Engineer: The target is a Crinkler effector N-terminal domain-containing protein from Phytophthora: MVQLFCAIVGEAGSALPVKIDQSETVGDLKKAIKGEKKNGLKDVDADKLQLFLAKKNSVWLRDDDSLDAMLRSGTVDTSCMKMRASWKLNKPSLFGPGVSLGEDVVHLLVVVPEGAGIGVERDIMSVSGCCTDGS

The starting design is an 89-residue helical minibinder: NILRILYRQAMRQYRRLQQRIFKHEQSNSKSKKGRKIRRQLIKQLRQLITKTKTLLRIAIQNGEKQLVQQTRQFIRRLRKDLKELKKAQ

A model of the two together, with the target as the first chain:
Amino acid sequence: MVQLFCAIVGEAGSALPVKIDQSETVGDLKKAIKGEKKNGLKDVDADKLQLFLAKKNSVWLRDDDSLDAMLRSGTVDTSCMKMRASWKLNKPSLFGPGVSLGEDVVHLLVVVPEGAGIGVERDIMSVSGCCTDGS
Amino acid sequence: NILRILYRQAMRQYRRLQQRIFKHEQSNSKSKKGRKIRRQLIKQLRQLITKTKTLLRIAIQNGEKQLVQQTRQFIRRLRKDLKELKKAQ
């Protein structure tokens, strides 16, 4: 089991952790990602997510201002490998045994199909802090 | 921009904390020592939530609308993670 940090293309600064077993498939990973961001991806079928390995020249992309700029632009660096749903995550080119995941990096780039509501969901005017429930 | 720097520092702290939580859960997390470490991780996560709420208030005061939205989403995630960490007891 590994913990991967996913960055959503179009949403700078919102990388999120996803836990998954390396014997599972990229298709299973898409479902796990949707589960971690279900409010933002509620109307998106997990199979419609496109995943790219956030690796360039054998180095994970750093979570820095350069990455944020790429995410805001809505584009994926052509050097990032597109992942196919049937591939197992323990594939040597992905997350094989002994892979180093590093620190302060992201591992996956997530492209959401056009027309999906990126950040469109709940009423922002909600005063949210309804923590009185149970007090 | 100082607020962007503070947000990135909080995100870095979050990622490091998440990596420590994950690593801890894969080891002897149910031992006596493991339960002590989990309590320390819960405390650190609560401290990060408090720090991030302060960032949210400063972002609101400065009218940084995108940062406010990002920081509110971040706090919501931190609270969810805290519940999951406490529930693993």

Where do they meet?

Analyst: Every structure and outcome here is a model's prediction, with nothing measured in an assay. The binder's first helix lies across the target's strand residues Q3, F5, P17 and K19, between acidic patches around D63 and D104. Its third helix reaches the target's A12, L16 and E36.

Engineer: Take the binder edits R8Q, R15K and Q18N. R8 pairs with the target's D63, D65 and D68, R15 touches its F5 and D63, and Q18 its F5 and P17.

Analyst: That design scores below the start, with no reliable pose. Removing a charge and shortening side chains may loosen the first helix's hold, but the edits can't be separated.

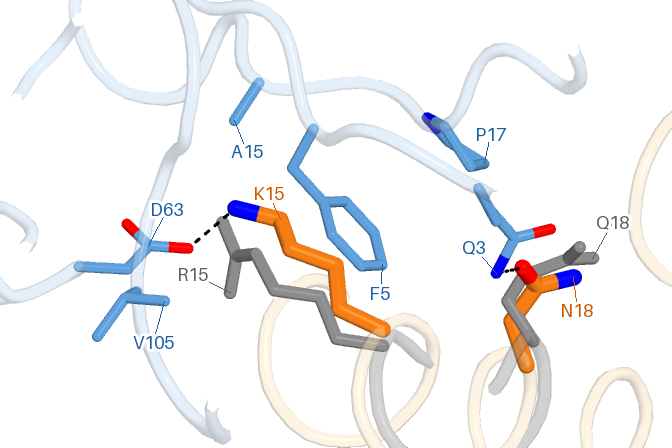
R15K and Q18N near target F5, P17 and D63, with old side chains gray, new ones orange and target residues blue. Dashes in these pictures mark polar contacts in a single prediction; the text counts only contacts that most of the models share.

Engineer: What about R4F, R12H and R16I? R4 has no steady contact, R12 rests on target D104, and R16 forms salt bridges with target E103 and D104.

Analyst: Computed binding goes down, and the placement becomes uncertain. Stripping positive charge from beside an acidic loop is a plausible cause.

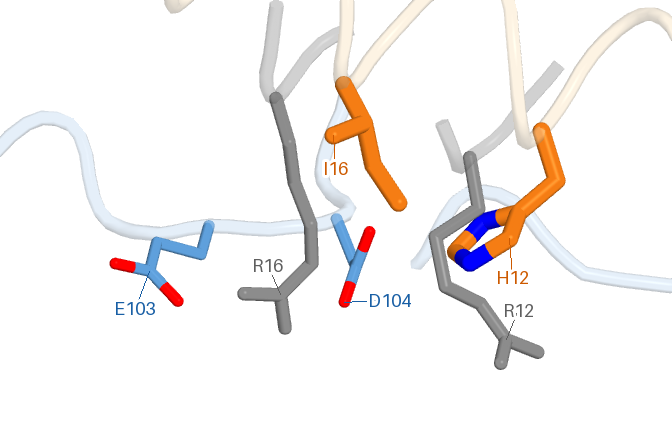
R12H and R16I beside target E103 and D104.

Engineer: And R16E alone, reversing the charge that faces target E103 and D104?

Analyst: It comes out behind the start in the prediction. E16 holds no steady contact, probably because those acids repel it. The binder's R15 gains a backbone hydrogen bond to target V105, while its Q19 loses one to target G102.

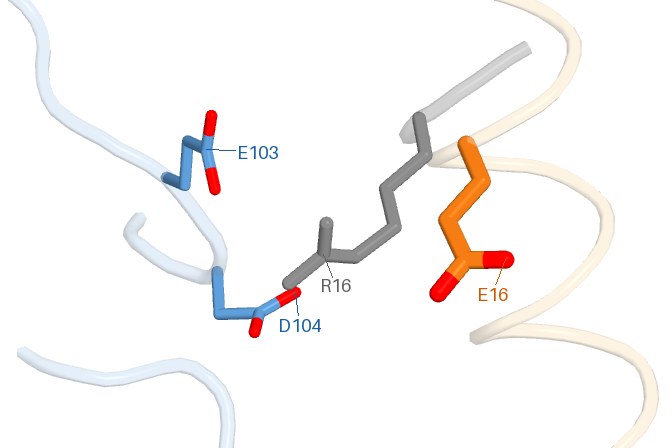
R16E with target E103 and D104.

Engineer: On the third helix, R77 lies against target L16 and binds target E36 by a salt bridge and a backbone hydrogen bond. How does R77Y fare?

Analyst: By the score it is inferior to the start, and no clear pose emerges. Tyrosine could cover a leucine, but it has no charge to offer the glutamate.

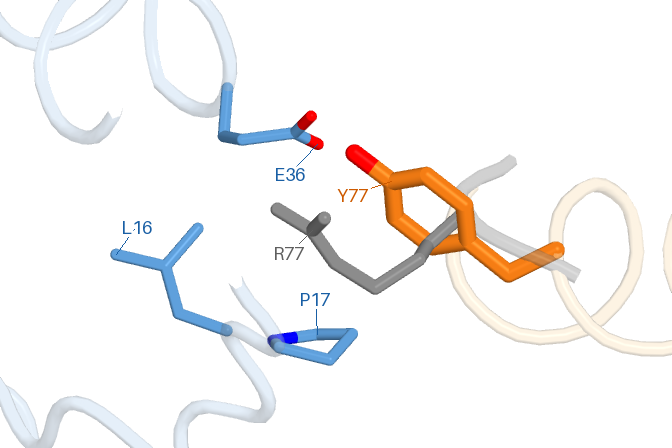
R77Y near target L16, P17 and E36.

Engineer: Next come R4Y, F22L and K80E. Of the old residues only F22 has steady contacts, with target M1, V2, Q3 and K19.

Analyst: The design scores far below the start and has no dependable pose. I suspect leucine fills the ring's space poorly, though the other edits may contribute.

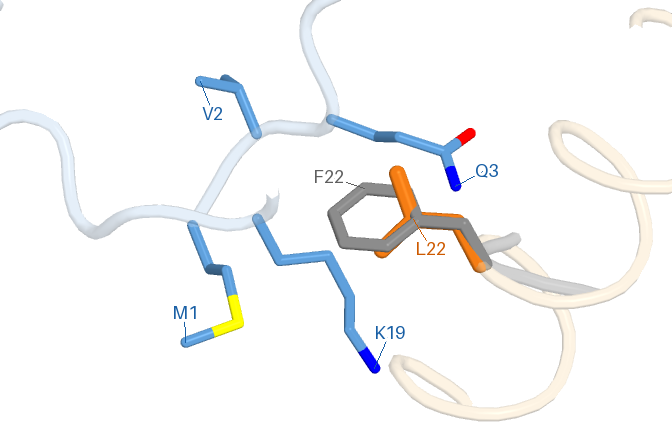
F22L laid onto the earlier pose, with target M1, V2, Q3 and K19.

Engineer: What of Q19H, Q73D and K80L? Q19 touches target F5 and the G102 backbone, Q73 grazes target K37, and K80 is free.

Analyst: The prediction is about level with the start, which we keep. The pose shifts: D73 hydrogen bonds to target N39, H19 and L80 have no steady partner, and the binder's R16 loses target D104. Gains and losses may cancel.

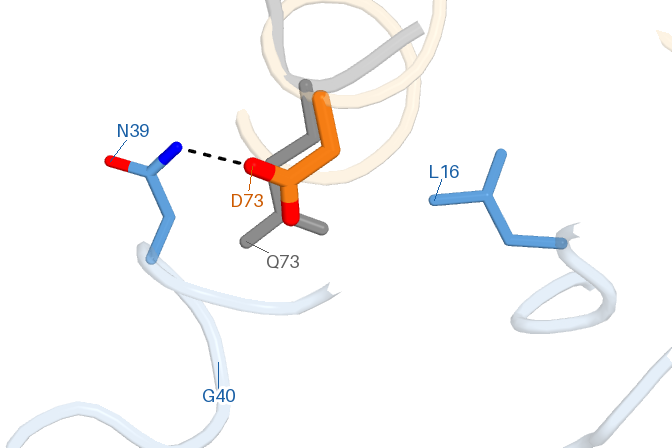
Q73D near target N39 and G40, with the old binder laid onto the new pose.

Engineer: R79 has no lasting contact with the target. What does R79L do?

Analyst: Computed binding is essentially unchanged, and the edit is dropped. Leucine finds no partner either, so this position seems to lie outside the interface.

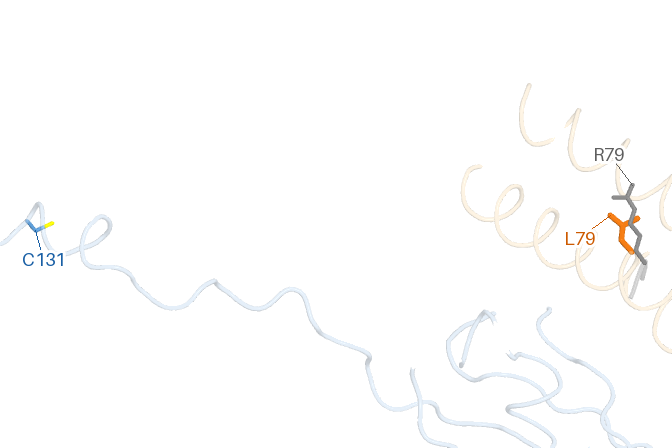
R79L with target C131.

Engineer: Consider R8K, R15F and R77Q. These arginines pair with the target's acids: R8 with D63, D65 and D68, R15 with D63, and R77 with E36.

Analyst: The prediction puts it far behind the start, without a trustworthy pose. Only lysine keeps a charge, so weaker pairing on both helices is a likely explanation.

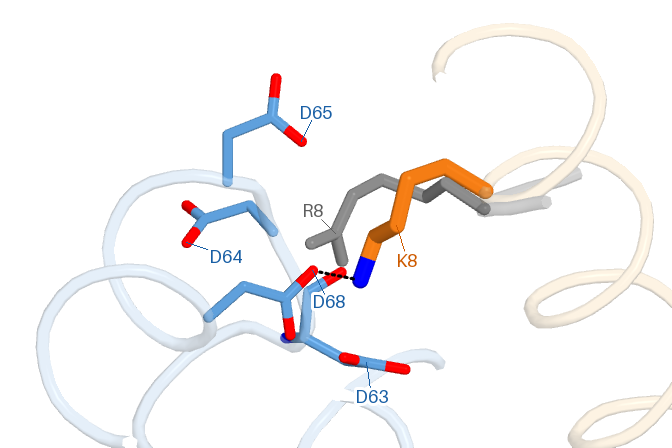
R8K beside target D63, D64, D65 and D68.

Engineer: And Q66M, where the glutamine just brushes target R72?

Analyst: It scores about the same, so the start stays. M66 makes no steady contact, and the original touch probably matters little.

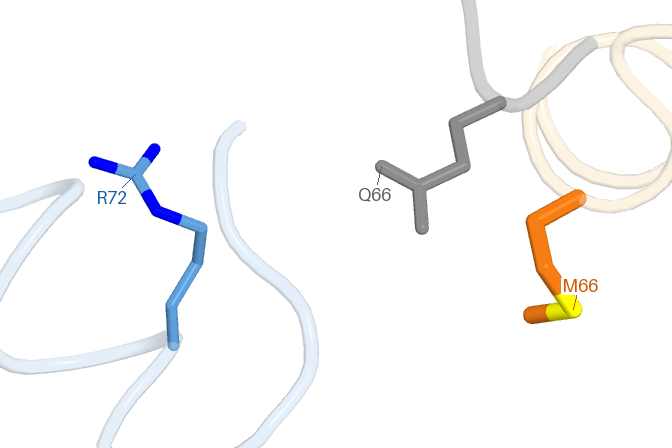
Q66M with target R72.

Engineer: Suppose R77, with its contacts to target L16 and E36, gets the edit R77I.

Analyst: Computed binding falls, and the model can't settle on a pose. With both isoleucine and tyrosine behind, hydrophobic bulk apparently can't replace arginine's reach and charge.

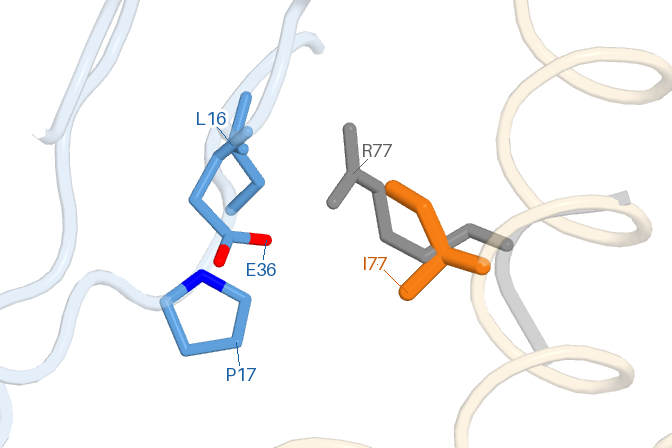
R77I near target L16, P17 and E36.

Engineer: F22Y adds a hydroxyl to the ring that sits against target M1, V2, Q3 and K19. What happens?

Analyst: It scores far below the start, with no convincing pose. The hydroxyl may crowd the site or be buried without a partner. Alongside the leucine design, this suggests a close fit for phenylalanine.

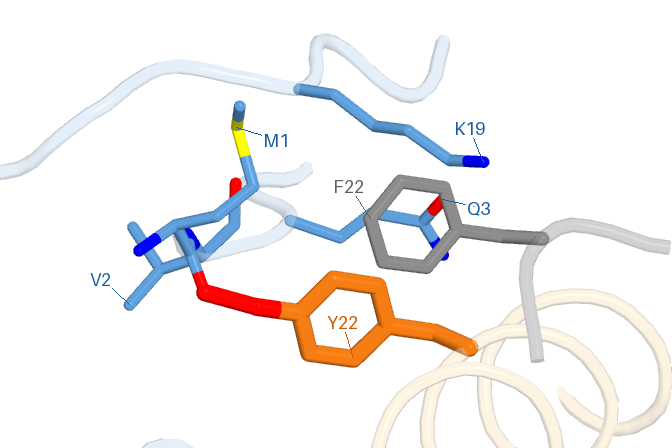
F22Y against target M1, V2, Q3 and K19.

Engineer: How about R8M, R12K and K80P? R8 binds the acids around target D63, R12 touches target D104, and K80 touches nothing steadily.

Analyst: This is inferior to the start by the score. In a shifted pose, M8 rests on target A12 and K12 takes over the salt bridges to target D65 and D68. That may compensate only partly, and proline could also disturb the third helix.

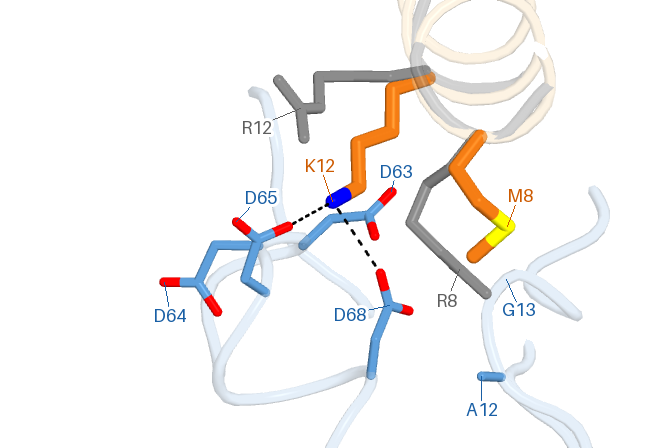
R8M and R12K near target A12, D65 and D68, with the old binder laid onto the new pose.

Engineer: Then R12N, R15E and R16N. R12 and R16 meet the target's D104 loop, and R15 its F5 and D63.

Analyst: Computed binding drops sharply, and no pose is reliable. The helix loses positive charges and gains a negative one facing an acidic surface, which probably pushes it away.

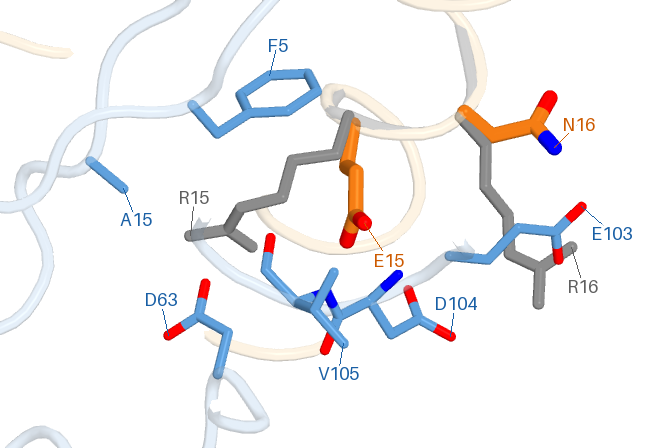
R15E and R16N laid onto the earlier pose, with target F5, D63, E103 and D104.

Engineer: What does R4F do by itself, given that R4 has no steady partner?

Analyst: It scores above the start and becomes the best design so far. F4 has no steady contact either, but the pose shifts. The binder's R12 now forms salt bridges with target D65 and D68, while its Y7 and Q70 lose backbone hydrogen bonds. The benefit looks indirect, and F4's contacts don't explain it. It also points to R12H and R16I as the cost in the earlier design containing R4F.

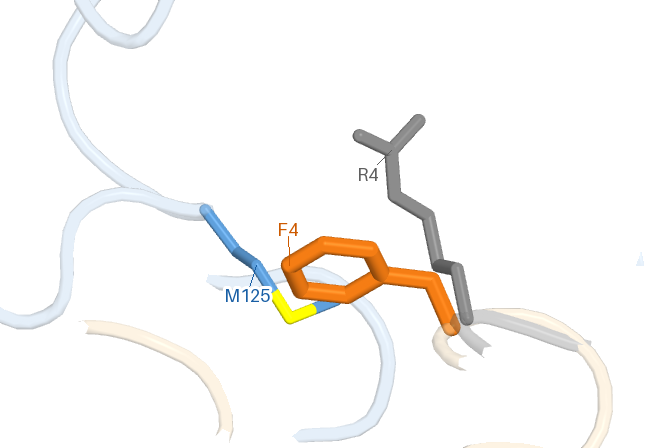
R4F with target M125, the old binder laid onto the new pose.

Engineer: With F4 carried forward, take F4L, R15L and R77F. F4 is free, R15 touches target F5, A15 and D63, and R77 now only rests on target L16.

Analyst: The design comes out far behind the best so far in the prediction, with its placement unresolved. Replacing R77 fits the earlier losses, but no single edit can be blamed.

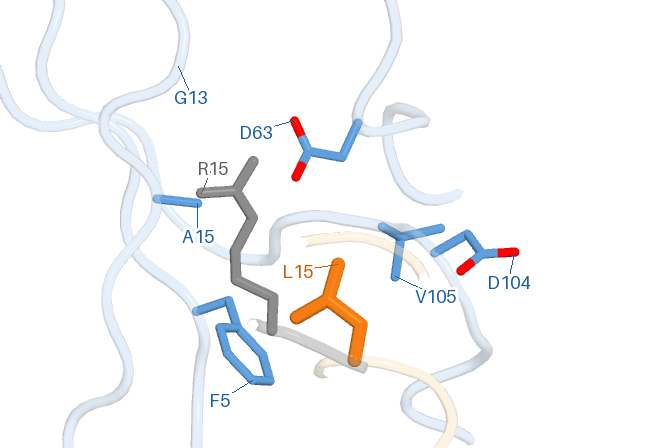
R15L near target F5, A15 and D63.

Engineer: Q66 has no steady contact in the best design so far. What about Q66P?

Analyst: Computed binding goes down. P66 only skims target D123. Since methionine was tolerated here, proline's strain on the helix is a likelier cause than a lost contact.

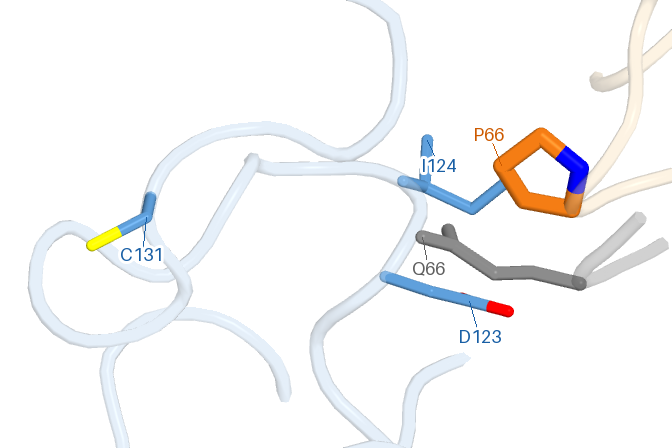
Q66P near target D123, I124 and C131.

Engineer: And F22W, Q26Y and Q73M? F22 occupies its site by target M1, V2, Q3 and K19, Q26 grazes target M1, and Q73 is free.

Analyst: It scores far below the best design so far and lacks a firm pose. Tryptophan may be too large for the site, although the accompanying edits leave that open.

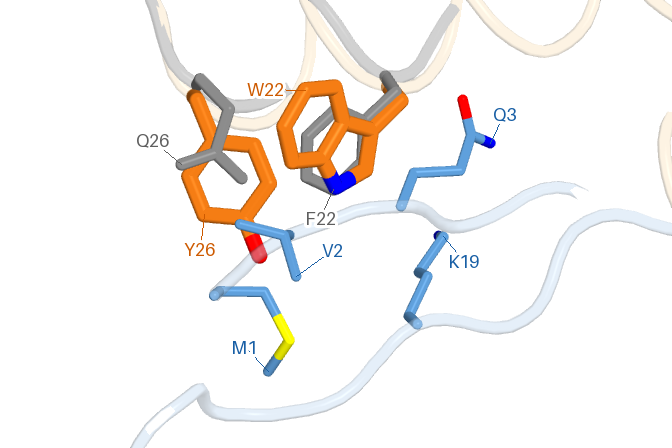
F22W and Q26Y laid onto the earlier pose, with target M1, V2, Q3 and K19.

Engineer: Now Y14F, F22L and E25V. Y14 lies on target P17, F22 on the target's first residues and K19, and E25 forms a salt bridge with that lysine.

Analyst: By the score it is far inferior to the best design so far, with no credible pose. Losing both the ring and the neighboring charge pair could release this end of the helix.

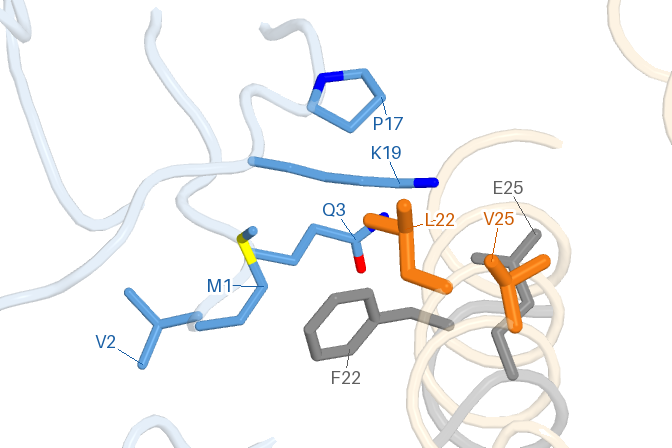
F22L and E25V laid onto the earlier pose, with target M1, Q3 and K19.

Engineer: What about R15L, Q19R and K33E? R15 touches target F5 and A15 and pairs with target D63. Q19 meets target F5 and the G102 backbone, and K33, on the second helix, has no steady contact.

Analyst: Computed binding goes up greatly, making this the best design so far. L15 sits against target F5 and A15, R19 covers F5 and hydrogen bonds to the target's Q3 backbone, and E33 stays free. The binder's F4 now touches target A12 and D68, and its Y7 regains the bond to target G13.

Leucine plausibly suits that nonpolar patch while R19 keeps positive charge nearby, but no edit can take sole credit. R15L also appeared in a design that fell far behind, so its companions evidently matter.

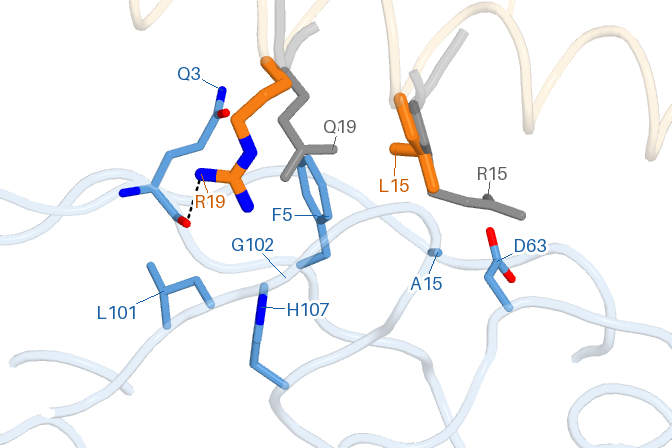
R15L and Q19R with target Q3, F5, A15 and D63.

Engineer: Which design is best overall?

Analyst: That one, with R4F, R15L, Q19R and K33E. It scores far above the start, and its predicted interface is confident: NILFILYRQAMRQYLRLQRRIFKHEQSNSKSKEGRKIRRQLIKQLRQLITKTKTLLRIAIQNGEKQLVQQTRQFIRRLRKDLKELKKAQ

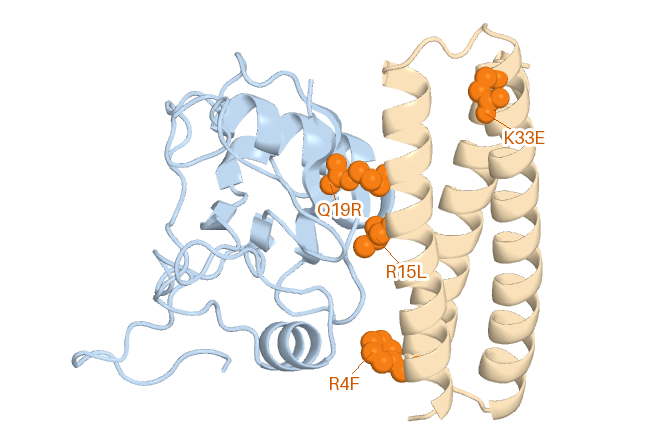
The final complex, with the target pale blue, the binder pale orange and side chains that differ from the start as orange spheres.

Engineer: So what does this target want from a binder?

Analyst: The predictions favor a helix with a nonpolar stripe flanked by positive charge. The binder's F22 fits against target M1, V2, Q3 and K19, its Y14 covers target P17, and its L15 and R19 together cover target F5. Its arginines meet the target's acids: R8 at D63 and D68, R12 at the D63 backbone, R16 at D104 and R77 at E36. Phenylalanine is favored at binder position 4, and the binder's Y7, Q18, E25 and Q70 add polar contacts.

They disfavor replacing the binder's F22, even with tyrosine, or its R77, along with an acid at position 16, wholesale loss of the first helix's positive charge, and proline in the third helix. Binder positions 66 and 79 tolerate methionine and leucine respectively, with no predicted gain.